Tuning an antibody against a YbaB/EbfC family protein

The surface this antibody covers is mostly helical, with neighboring loops at its edges, and it mixes charged and polar side chains with exposed hydrophobic ones. It belongs to a YbaB/EbfC DNA-binding family protein from Knoellia subterranea. The binder is a 226-residue Fv, the paired variable domains of a heavy and a light chain.

Target sequence: MVTMSTDLSRLVAQAHAASQWRTEVDRLSGSGEFEGVTVEVTGSGAVSSLDVSDAACADGGRTLSQRIVAAVRAAQDDLAAQIRRSAIVTFGEDSEQVRMATAGGEQRLGRTASVIDTDFVQTGDGPIGANR

Starting design: VH: QVQLQESGPGLVEPSGTLSLTCAVSGGSVNSNFVHTWVRQTPGTGLEWIGEIFSRSLTHYNPSLKSRVTISVDKSKNQFSLKLSSVIAADTAAYYCARGYITEFYFDYWGQGTLVTVSS VL: DIQMTQSPSSLSASVGDRVSITCRASQNISSIRNWYQQKPGKAPKLLINAKSQSQSGVPSRVSGSGSGTDFTLTISSLQSEDFATYYCQQLYKILWTFGQGTKVEIK

Here is the predicted structure of the unmutated complex.
Amino acid sequence: MVTMSTDLSRLVAQAHAASQWRTEVDRLSGSGEFEGVTVEVTGSGAVSSLDVSDAACADGGRTLSQRIVAAVRAAQDDLAAQIRRSAIVTFGEDSEQVRMATAGGEQRLGRTASVIDTDFVQTGDGPIGANR
Amino acid sequence: QVQLQESGPGLVEPSGTLSLTCAVSGGSVNSNFVHTWVRQTPGTGLEWIGEIFSRSLTHYNPSLKSRVTISVDKSKNQFSLKLSSVIAADTAAYYCARGYITEFYFDYWGQGTLVTVSS
Amino acid sequence: DIQMTQSPSSLSASVGDRVSITCRASQNISSIRNWYQQKPGKAPKLLINAKSQSQSGVPSRVSGSGSGTDFTLTISSLQSEDFATYYCQQLYKILWTFGQGTKVEIK
Repeated sequence: MVTMSTDLSRLVAQAHAASQWRTEVDRLSGSGEFEGVTVEVTGSGAVSSLDVSDAACADGGRTLSQRIVAAVRAAQDDLAAQIRRSAIVTFGEDSEQVRMATAGGEQRLGRTASVIDTDFVQTGDGPIGANR
Repeated sequence: QVQLQESGPGLVEPSGTLSLTCAVSGGSVNSNFVHTWVRQTPGTGLEWIGEIFSRSLTHYNPSLKSRVTISVDKSKNQFSLKLSSVIAADTAAYYCARGYITEFYFDYWGQGTLVTVSS
Repeated sequence: DIQMTQSPSSLSASVGDRVSITCRASQNISSIRNWYQQKPGKAPKLLINAKSQSQSGVPSRVSGSGSGTDFTLTISSLQSEDFATYYCQQLYKILWTFGQGTKVEIK
């Protein structure tokens, strides 16, 4: 009886923490920049703002399109990094939420599961252990 | 080179509000970073107060959560700490610090500022 | 509450000595564990990060190790610039916790 009561209390606490975390994740936003294009995305990954400098337009529409796509991907990668950090801080490294975030990235054709950091994070300042 | 510098009143009356600002120079306050406050007393050593990332998502030390607010002012390139209803035990050196969102350590620290709570 | 028990609380040593500082967490938690050095009047300085990687400018004589609830900072041949206070740090859920510190003094 005591063991079952303790287990139920733990499960209820876990459910509340997971629900609260989802609310926190929904409030996140990702930001990305590439060659004069700045993008923000919502917690769902949808583009919420797009800012294009005059300089970014100077090289024609095809080049601008590539810059926009790159900036969007950078913003989505930034969002993914924030979500992963939030999961680790909230639930711990060995949690189901972190495994799900990692597995989802691996399933997106392996972009986030590569051994090395994403290319967009390294085009400016390095992302992990930025050499100092 | 990125530098962090704390500022604010060094003396606060009991039950008042401790208010500090951390100015960032040589870099930007943005979502790539987790901005944090830590305090230190001879008796308790280093104590993490809380953190903010994504401009508004905060985590606070449960022992302080009811009294603490951390915020970002991106236009001033600053982040701030407010601790309400202060008592003598809140006398400490206060440090701002930060690290990359992808890292789990604080590799940039301010020099610290002493705040004394006394009547 | 998570408690970090850092031992010893102080030690006296001579240049050239090998010293070890151990942190023990009251609970088995994550592998996110760091070591900081602090000199009087200065902010803490990161030495070793979660994966036992030394930060830039940290000499090879300083290393970190450990697993489970225990982790250790080792200085293989103590130098004059190593006399300082050392703190361990870990993450448990949202809470960052520091050890009480170990003061390393000249014998």

All structures and binding effects here are computed, and none has been checked in an experiment. Binder residues carry the prefix H: (heavy) or L: (light), while target residues have none. Numbering runs sequentially along each chain and follows no antibody scheme.

At the start, heavy-chain loops meet Glu24, Leu28 and the helix running from Asp78 through Val89, while the light chain reaches Val89 and Glu93. Each mutant is made from, and compared with, the best design so far, called the working design.

1. For this binder, L:I94A is predicted to help binding. In CDR-L3, L:Ile94 rests against Val89 and shares a backbone-to-backbone hydrogen bond with it. Alanine keeps the bond but gives up the packing, and the pose shifts. The smaller side chain may let the antibody settle more comfortably. This mutant becomes the working design.

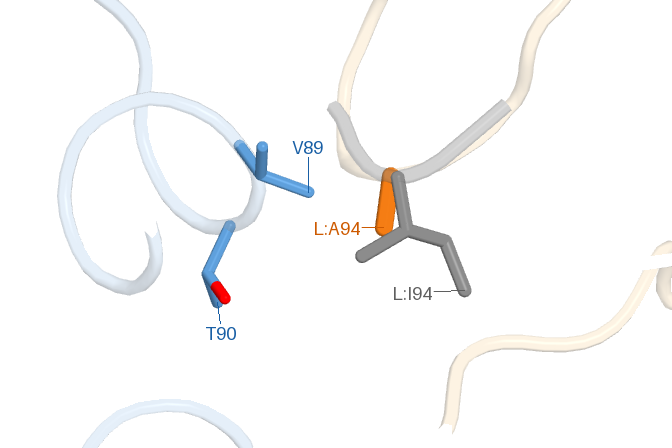
L:I94A beside Val89 and Thr90, with the old side chain in gray, the new one in orange and target residues in blue. The close-ups each come from a single predicted structure, whose polar contacts are dashed; a bond that most other predictions lack is treated as absent in the text.

2. Judged against the working design, H:I101Q with H:F104T confers greatly diminished predicted binding. In CDR-H3, H:Ile101 lies against Gln82 and Arg85 and bonds to Arg85 through its backbone, while H:Phe104 covers Arg85 and Ile88. The mutant cannot be placed reliably on the target. Making both hydrophobic residues polar plausibly removes an anchor, though the pair does not reveal each one's share. Neither is kept.

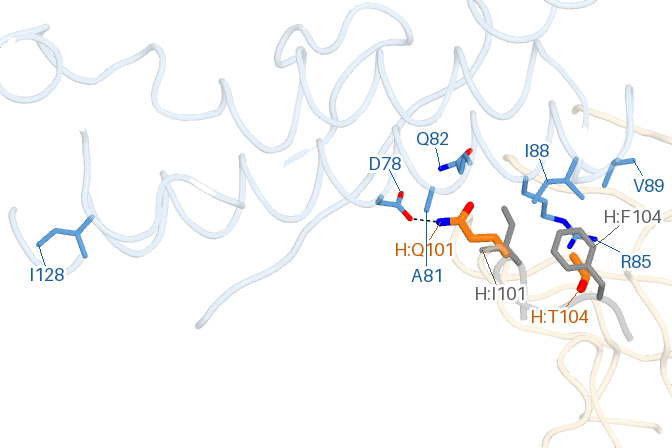
H:I101Q and H:F104T, with target residues including Gln82, Arg85 and Ile88.

3. Predicted affinity for the H:S56V plus H:I101V variant goes up. In CDR-H2, H:Ser56 has no stable partner, whereas valine leans on Arg27. H:Val101 preserves isoleucine's contacts with Gln82 and Arg85 despite being one carbon smaller. The antibody repositions, and H:Asn32 gains a hydrogen bond to Asp78. Either mutation could be responsible, and both carry forward.

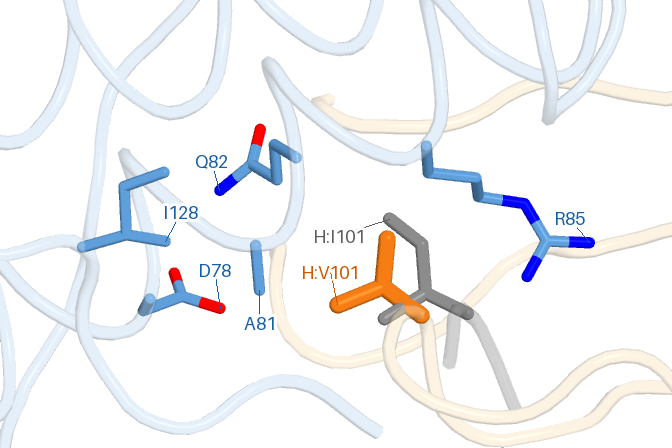
H:I101V among Asp78, Ala81, Gln82 and Arg85.

4. Applied to the working design, H:E51V, H:S54G, H:V56D and H:Y100R together disfavor modeled binding. H:Val51 loses glutamate's faint contact with Arg85 and Val89. H:Gly54 only grazes Glu24, where serine touches Leu28 and bonds to Gln82 and the Ser29 backbone. H:Asp56 trades packing on Arg27 for a salt bridge, and its backbone bonds to Glu24, but the two negative charges sit close. H:Arg100 pairs with Asp78, whereas tyrosine merely brushes Arg85. In the shifted pose, CDR-H1 loses its Asp78 bonds and Arg85 packing while gaining contacts around Glu24, Arg27 and Ser29. The new salt bridges apparently fail to offset the disruption, and the set is dropped.

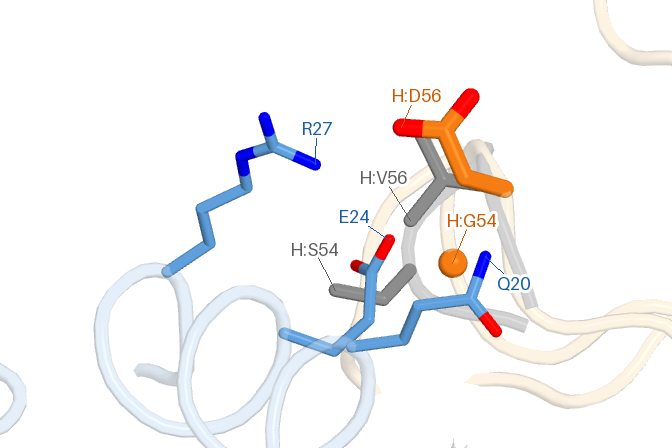
H:V56D and H:S54G near Gln20, Glu24 and Arg27, with the old binder overlaid on the new pose.

5. In the predictions, H:N32S appears to be neutral. Asparagine and serine at this CDR-H1 position both donate a hydrogen bond to Asp78, although the pose moves. The carboxylate seems content with either an amide or a hydroxyl. The working design keeps asparagine.

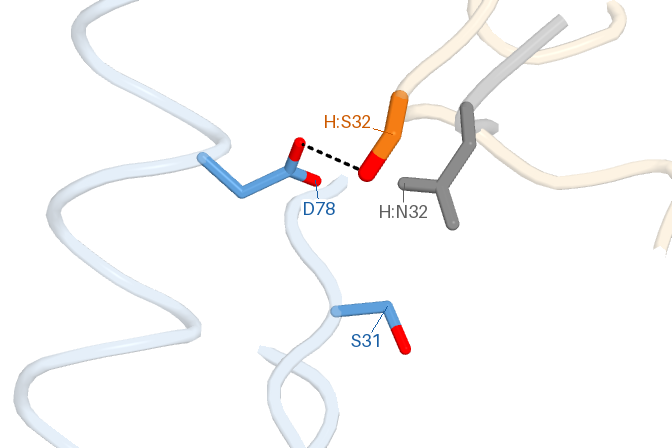
H:N32S beside the target's Ser31 and Asp78.

6. For this binder, L:I32H is predicted to be binding-neutral. The CDR-L1 isoleucine only skims Ile88 and Glu93, while histidine forms a hydrogen bond to Glu93. However, the backbone of L:Ser31 loses its own bond to Glu93, H:Phe53 leaves Gln82, and H:Val56 leaves Arg27. The gain and losses may cancel, and the mutation is set aside.

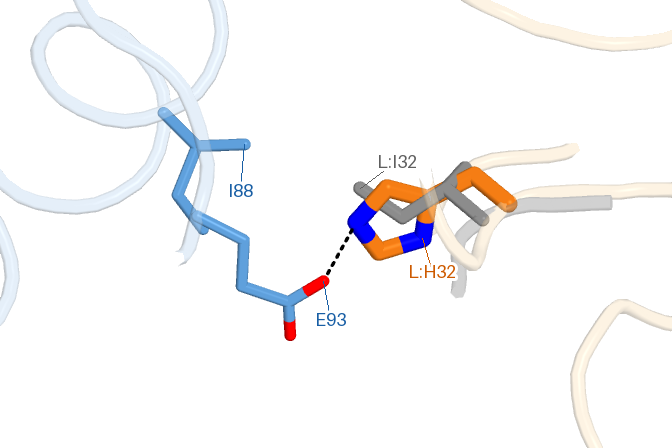
L:I32H next to Ile88 and Glu93.

7. Judged against the working design, L:L91F confers no real change in computed binding. Phenylalanine in CDR-L3 sits against Val89, which leucine hardly reaches, but L:Ala94 loses both its backbone bond and its packing there. One hold on Val89 seems to replace another, and leucine stays.

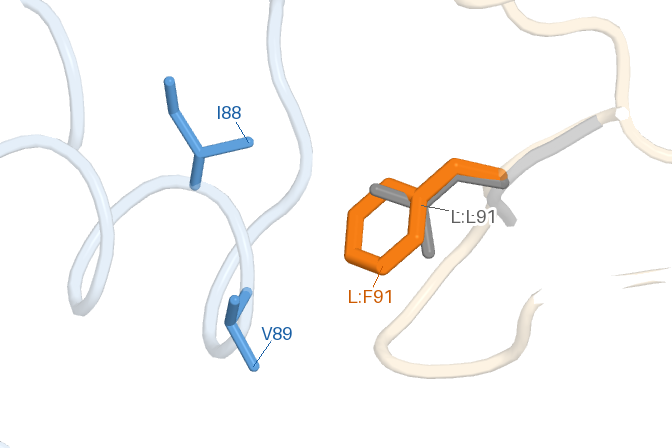
L:L91F near Ile88 and Val89, with the old binder overlaid on the new pose.

8. Predicted affinity for the L:S30T variant stays about the same. Both serine and threonine in this CDR-L1 spot make only glancing contact with Glu93. The pose shifts, but the extra methyl group finds no evident partner. The mutation is not adopted.

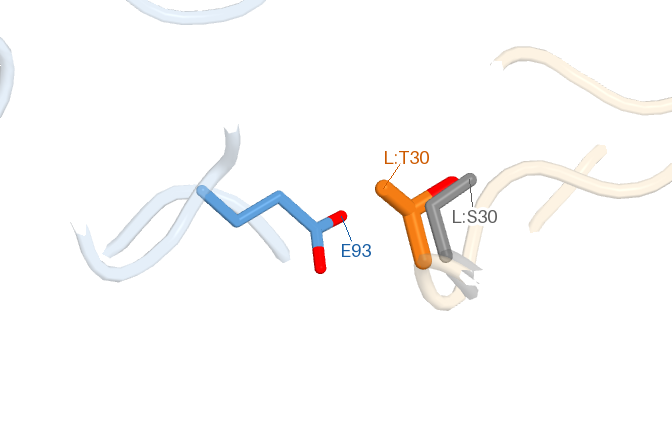
L:S30T near Glu93, with the old binder superimposed on the new pose.

9. Applied to the working design, H:S31T favors predicted binding. The CDR-H1 serine bonds to Asp78. Threonine keeps that bond, nestles against Ser29, and adds hydrogen bonds to Gln82 and to the side chain and backbone of the target's Ser31. Neighboring H:Asn32 also bonds to that backbone. The methyl group probably supplies packing while steadying the hydroxyl among polar partners. Threonine joins the working design.

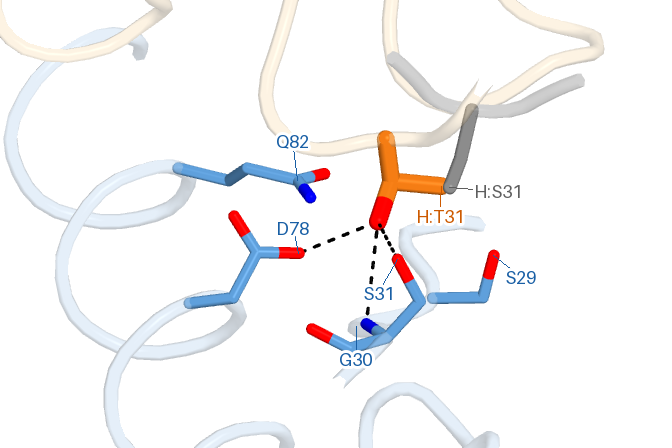
H:S31T with the target's Ser29, Gly30, Ser31, Asp78 and Gln82.

10. In the modeling, H:F104T appears to compromise binding. The phenyl ring lies over Arg85 and Ile88, while threonine makes no lasting contact. Some CDR-H1 contacts vanish too. A new salt bridge from H:Glu51 to Arg85 and added packing on Val89 do not make up the difference, suggesting that this position needs hydrophobic bulk. Phenylalanine stays.

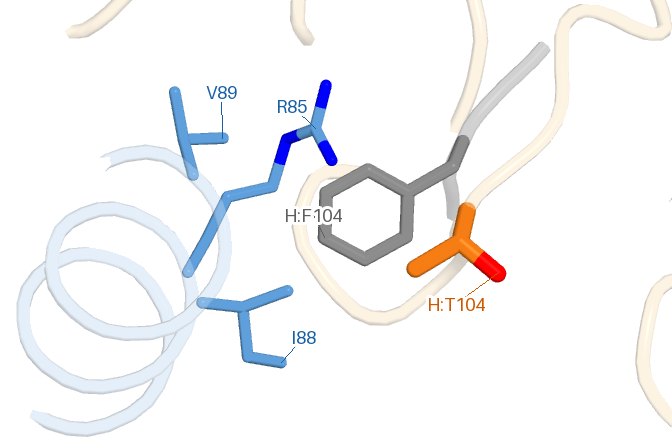
H:F104T beside Arg85, Ile88 and Val89.

11. For this binder, H:S54G is expected to be binding-neutral. Serine touches Leu28 and bonds to Gln82 and the Ser29 backbone, whereas glycine just grazes Leu28 and Gln82. H:Thr31 also loses contacts, while H:His59 gains one with Val89. The contacts do not explain why these losses cost so little. The working design is unchanged.

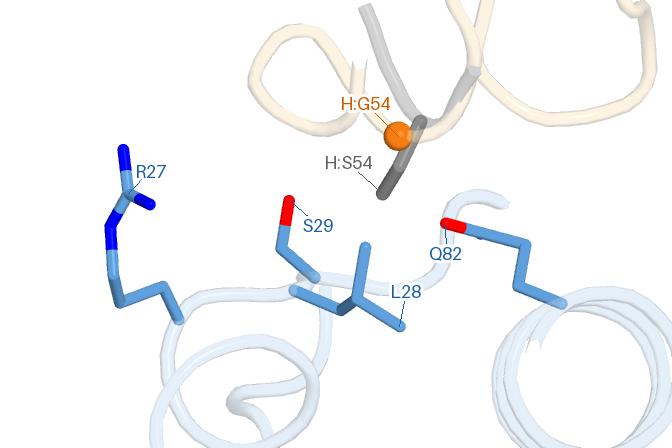
H:S54G with Arg27, Leu28, Ser29 and Gln82.

12. Judged against the working design, the combination of H:N32S, H:F53L, H:Y100R and H:F104I confers improved predicted binding. H:Ser32 keeps the bond to Asp78 but not the one to the target's Ser31. H:Leu53 touches Gln82 as well as phenylalanine's partner, Leu28. H:Arg100 has no stable contact, where tyrosine brushes Arg85, and H:Ile104 still covers Arg85 and Ile88. Elsewhere, H:Glu51 pairs with Arg85, H:Val101 meets Ala81 and L:Leu91 meets Val89, while H:Thr31 and H:Ser54 shed some contacts. Smaller hydrophobic residues may fit the helix better, but no single mutation can take the credit. All four carry forward.

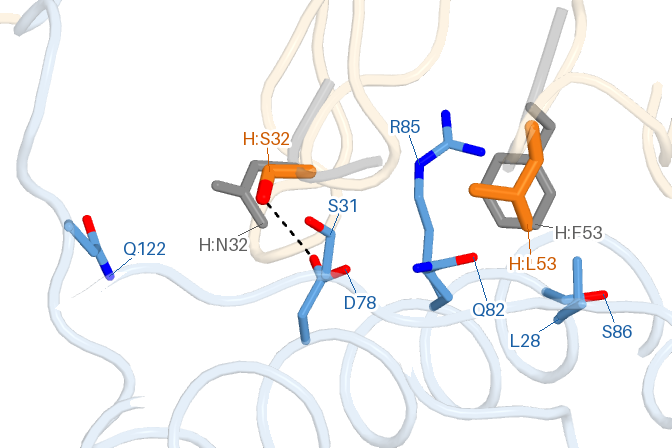
H:F53L and H:N32S, with target residues including Leu28, Ser31, Asp78 and Gln82.

13. Predicted affinity for the L:S31G variant is essentially unchanged. Glycine removes the CDR-L1 hydroxyl that bonds to Glu93, leaving no steady contact, and the pose adjusts. That bond may be worth little because water can satisfy both partners. Serine is retained.

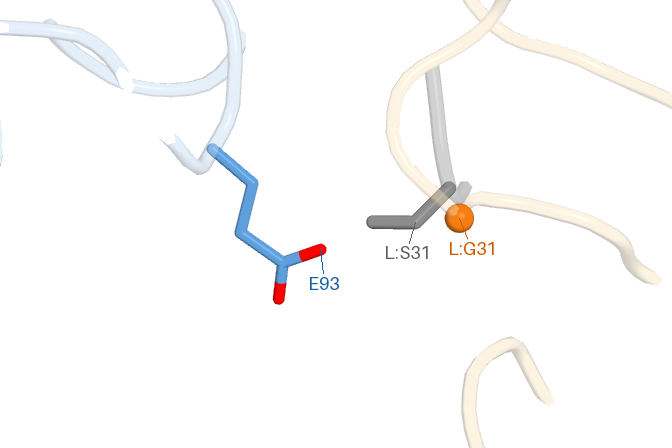
L:S31G next to Glu93.

14. Applied to the working design, H:F33V, H:L57F, H:R98S and L:Q55L together disfavor computed binding. In CDR-H2, H:Phe57 adds Trp21 and Ser86 to leucine's partners, Glu24 and Leu28. The other three positions have no stable target contact before or after. The pose moves, H:Thr31 loses its backbone bond to Gln82, and H:Ile104 slips off Arg85. The larger ring may displace the antibody, or the other mutations may undermine its loop shapes. None is kept.

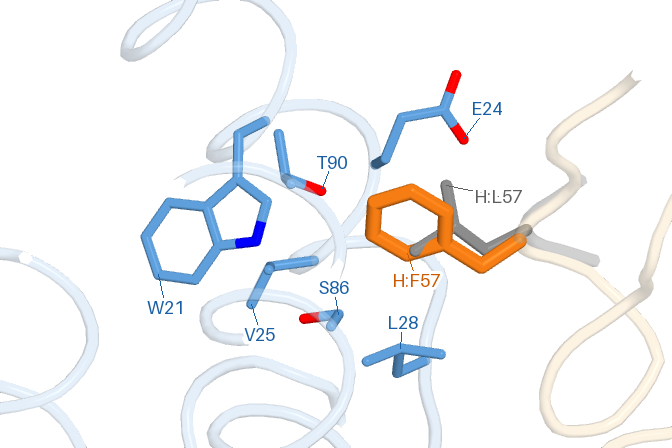
H:L57F, with target residues including Trp21, Glu24, Leu28 and Ser86.

15. By the calculations, L:Q55G appears to be neutral. Neither glutamine nor glycine at this CDR-L2 position holds a contact with the target, which likely explains the indifference. The working design keeps glutamine.

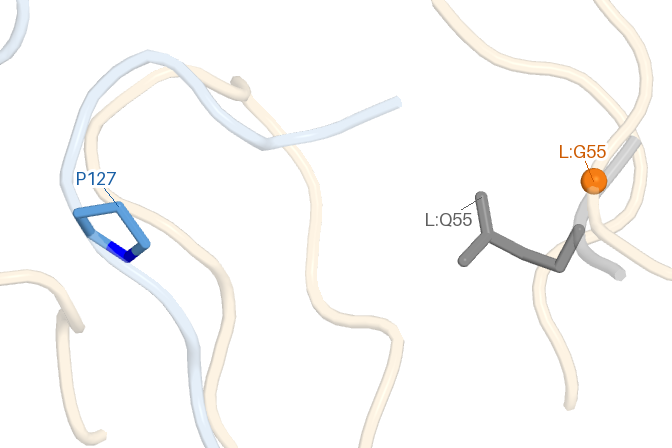
L:Q55G shown with Pro127.

16. For this binder, H:S54T is predicted to hinder binding. Serine's hydrogen bonds to Gln82 and the Ser29 backbone give way to simple packing against Gln82, and the pose shifts. Glycine loses the same bonds without penalty in an earlier background, so crowding by threonine's methyl group is a likelier cause than the missing bonds alone. Serine stays.

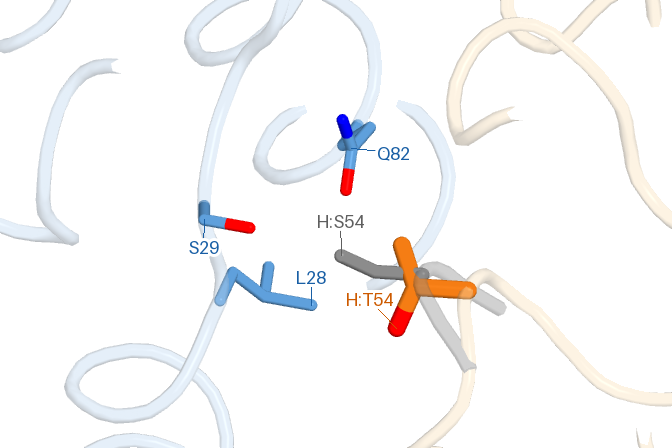
H:S54T beside Leu28, Ser29 and Gln82.

17. Judged against the working design, H:L57I with L:K93Q confers no clear change in predicted binding. Isoleucine rests on Glu24 and Leu28 just as leucine does. In CDR-L3, glutamine skims Val89 and Thr90 as lightly as lysine. With the contacts preserved, the target probably sees little difference, and neither mutation is adopted.

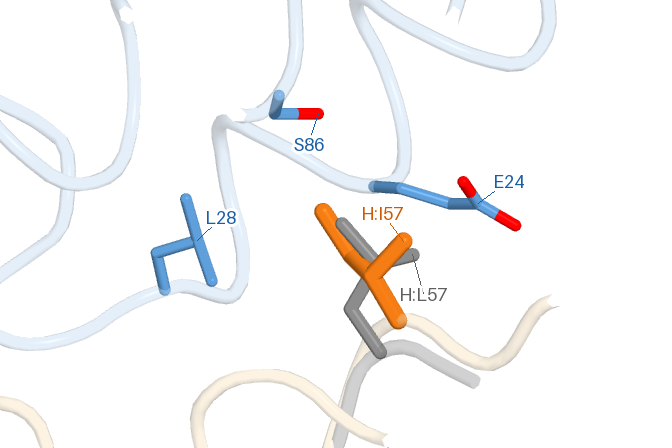
H:L57I near Glu24, Leu28 and Ser86.

The best design overall is mutant 12, whose predicted binding is far better than the starting design's and whose interface is modeled with confidence. It carries H:S31T, H:N32S, H:F53L, H:S56V, H:Y100R, H:I101V, H:F104I and L:I94A.

Final design: VH: QVQLQESGPGLVEPSGTLSLTCAVSGGSVNTSFVHTWVRQTPGTGLEWIGEILSRVLTHYNPSLKSRVTISVDKSKNQFSLKLSSVIAADTAAYYCARGRVTEIYFDYWGQGTLVTVSS VL: DIQMTQSPSSLSASVGDRVSITCRASQNISSIRNWYQQKPGKAPKLLINAKSQSQSGVPSRVSGSGSGTDFTLTISSLQSEDFATYYCQQLYKALWTFGQGTKVEIK

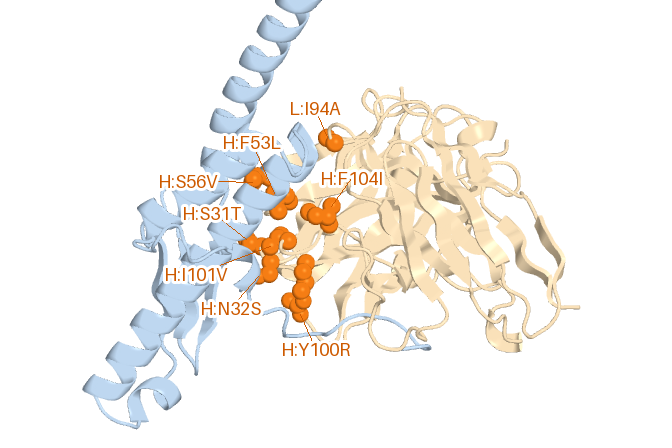
The whole final complex, with the target in pale blue, the binder in pale orange and side chains that differ from the start as orange spheres.

Against this target, the predictions favor hydrophobic CDR-H3 side chains along the helix from Ala81 to Ile88: valine or isoleucine at H:101, and isoleucine or phenylalanine at H:104. Although Gln82 and Arg85 have polar tips, their carbon stems offer surfaces to pack against, and H:Glu51 complements the arginine's charge. Nearby, H:Leu53 and H:Leu57 cover Leu28, and isoleucine seems equally acceptable at H:57.

At the polar patch formed by the target's Ser29, Ser31, Asp78 and Gln82, the predictions favor compact hydrogen-bond donors: threonine at H:31 and serine or asparagine at H:32. H:54 does best kept small, as serine or glycine. The final model also pairs framework H:Lys74 with Glu40, though no mutant tests that bridge. On the light chain, alanine is favored over isoleucine at L:94 beside Val89, while adding or removing a side-chain bond to Glu93 makes little difference.

The models argue against making the CDR-H3 anchors polar or putting threonine at H:54. They also caution against combinations that win new salt bridges or aromatic packing while loosening the existing hold on Asp78, Gln82 and Arg85.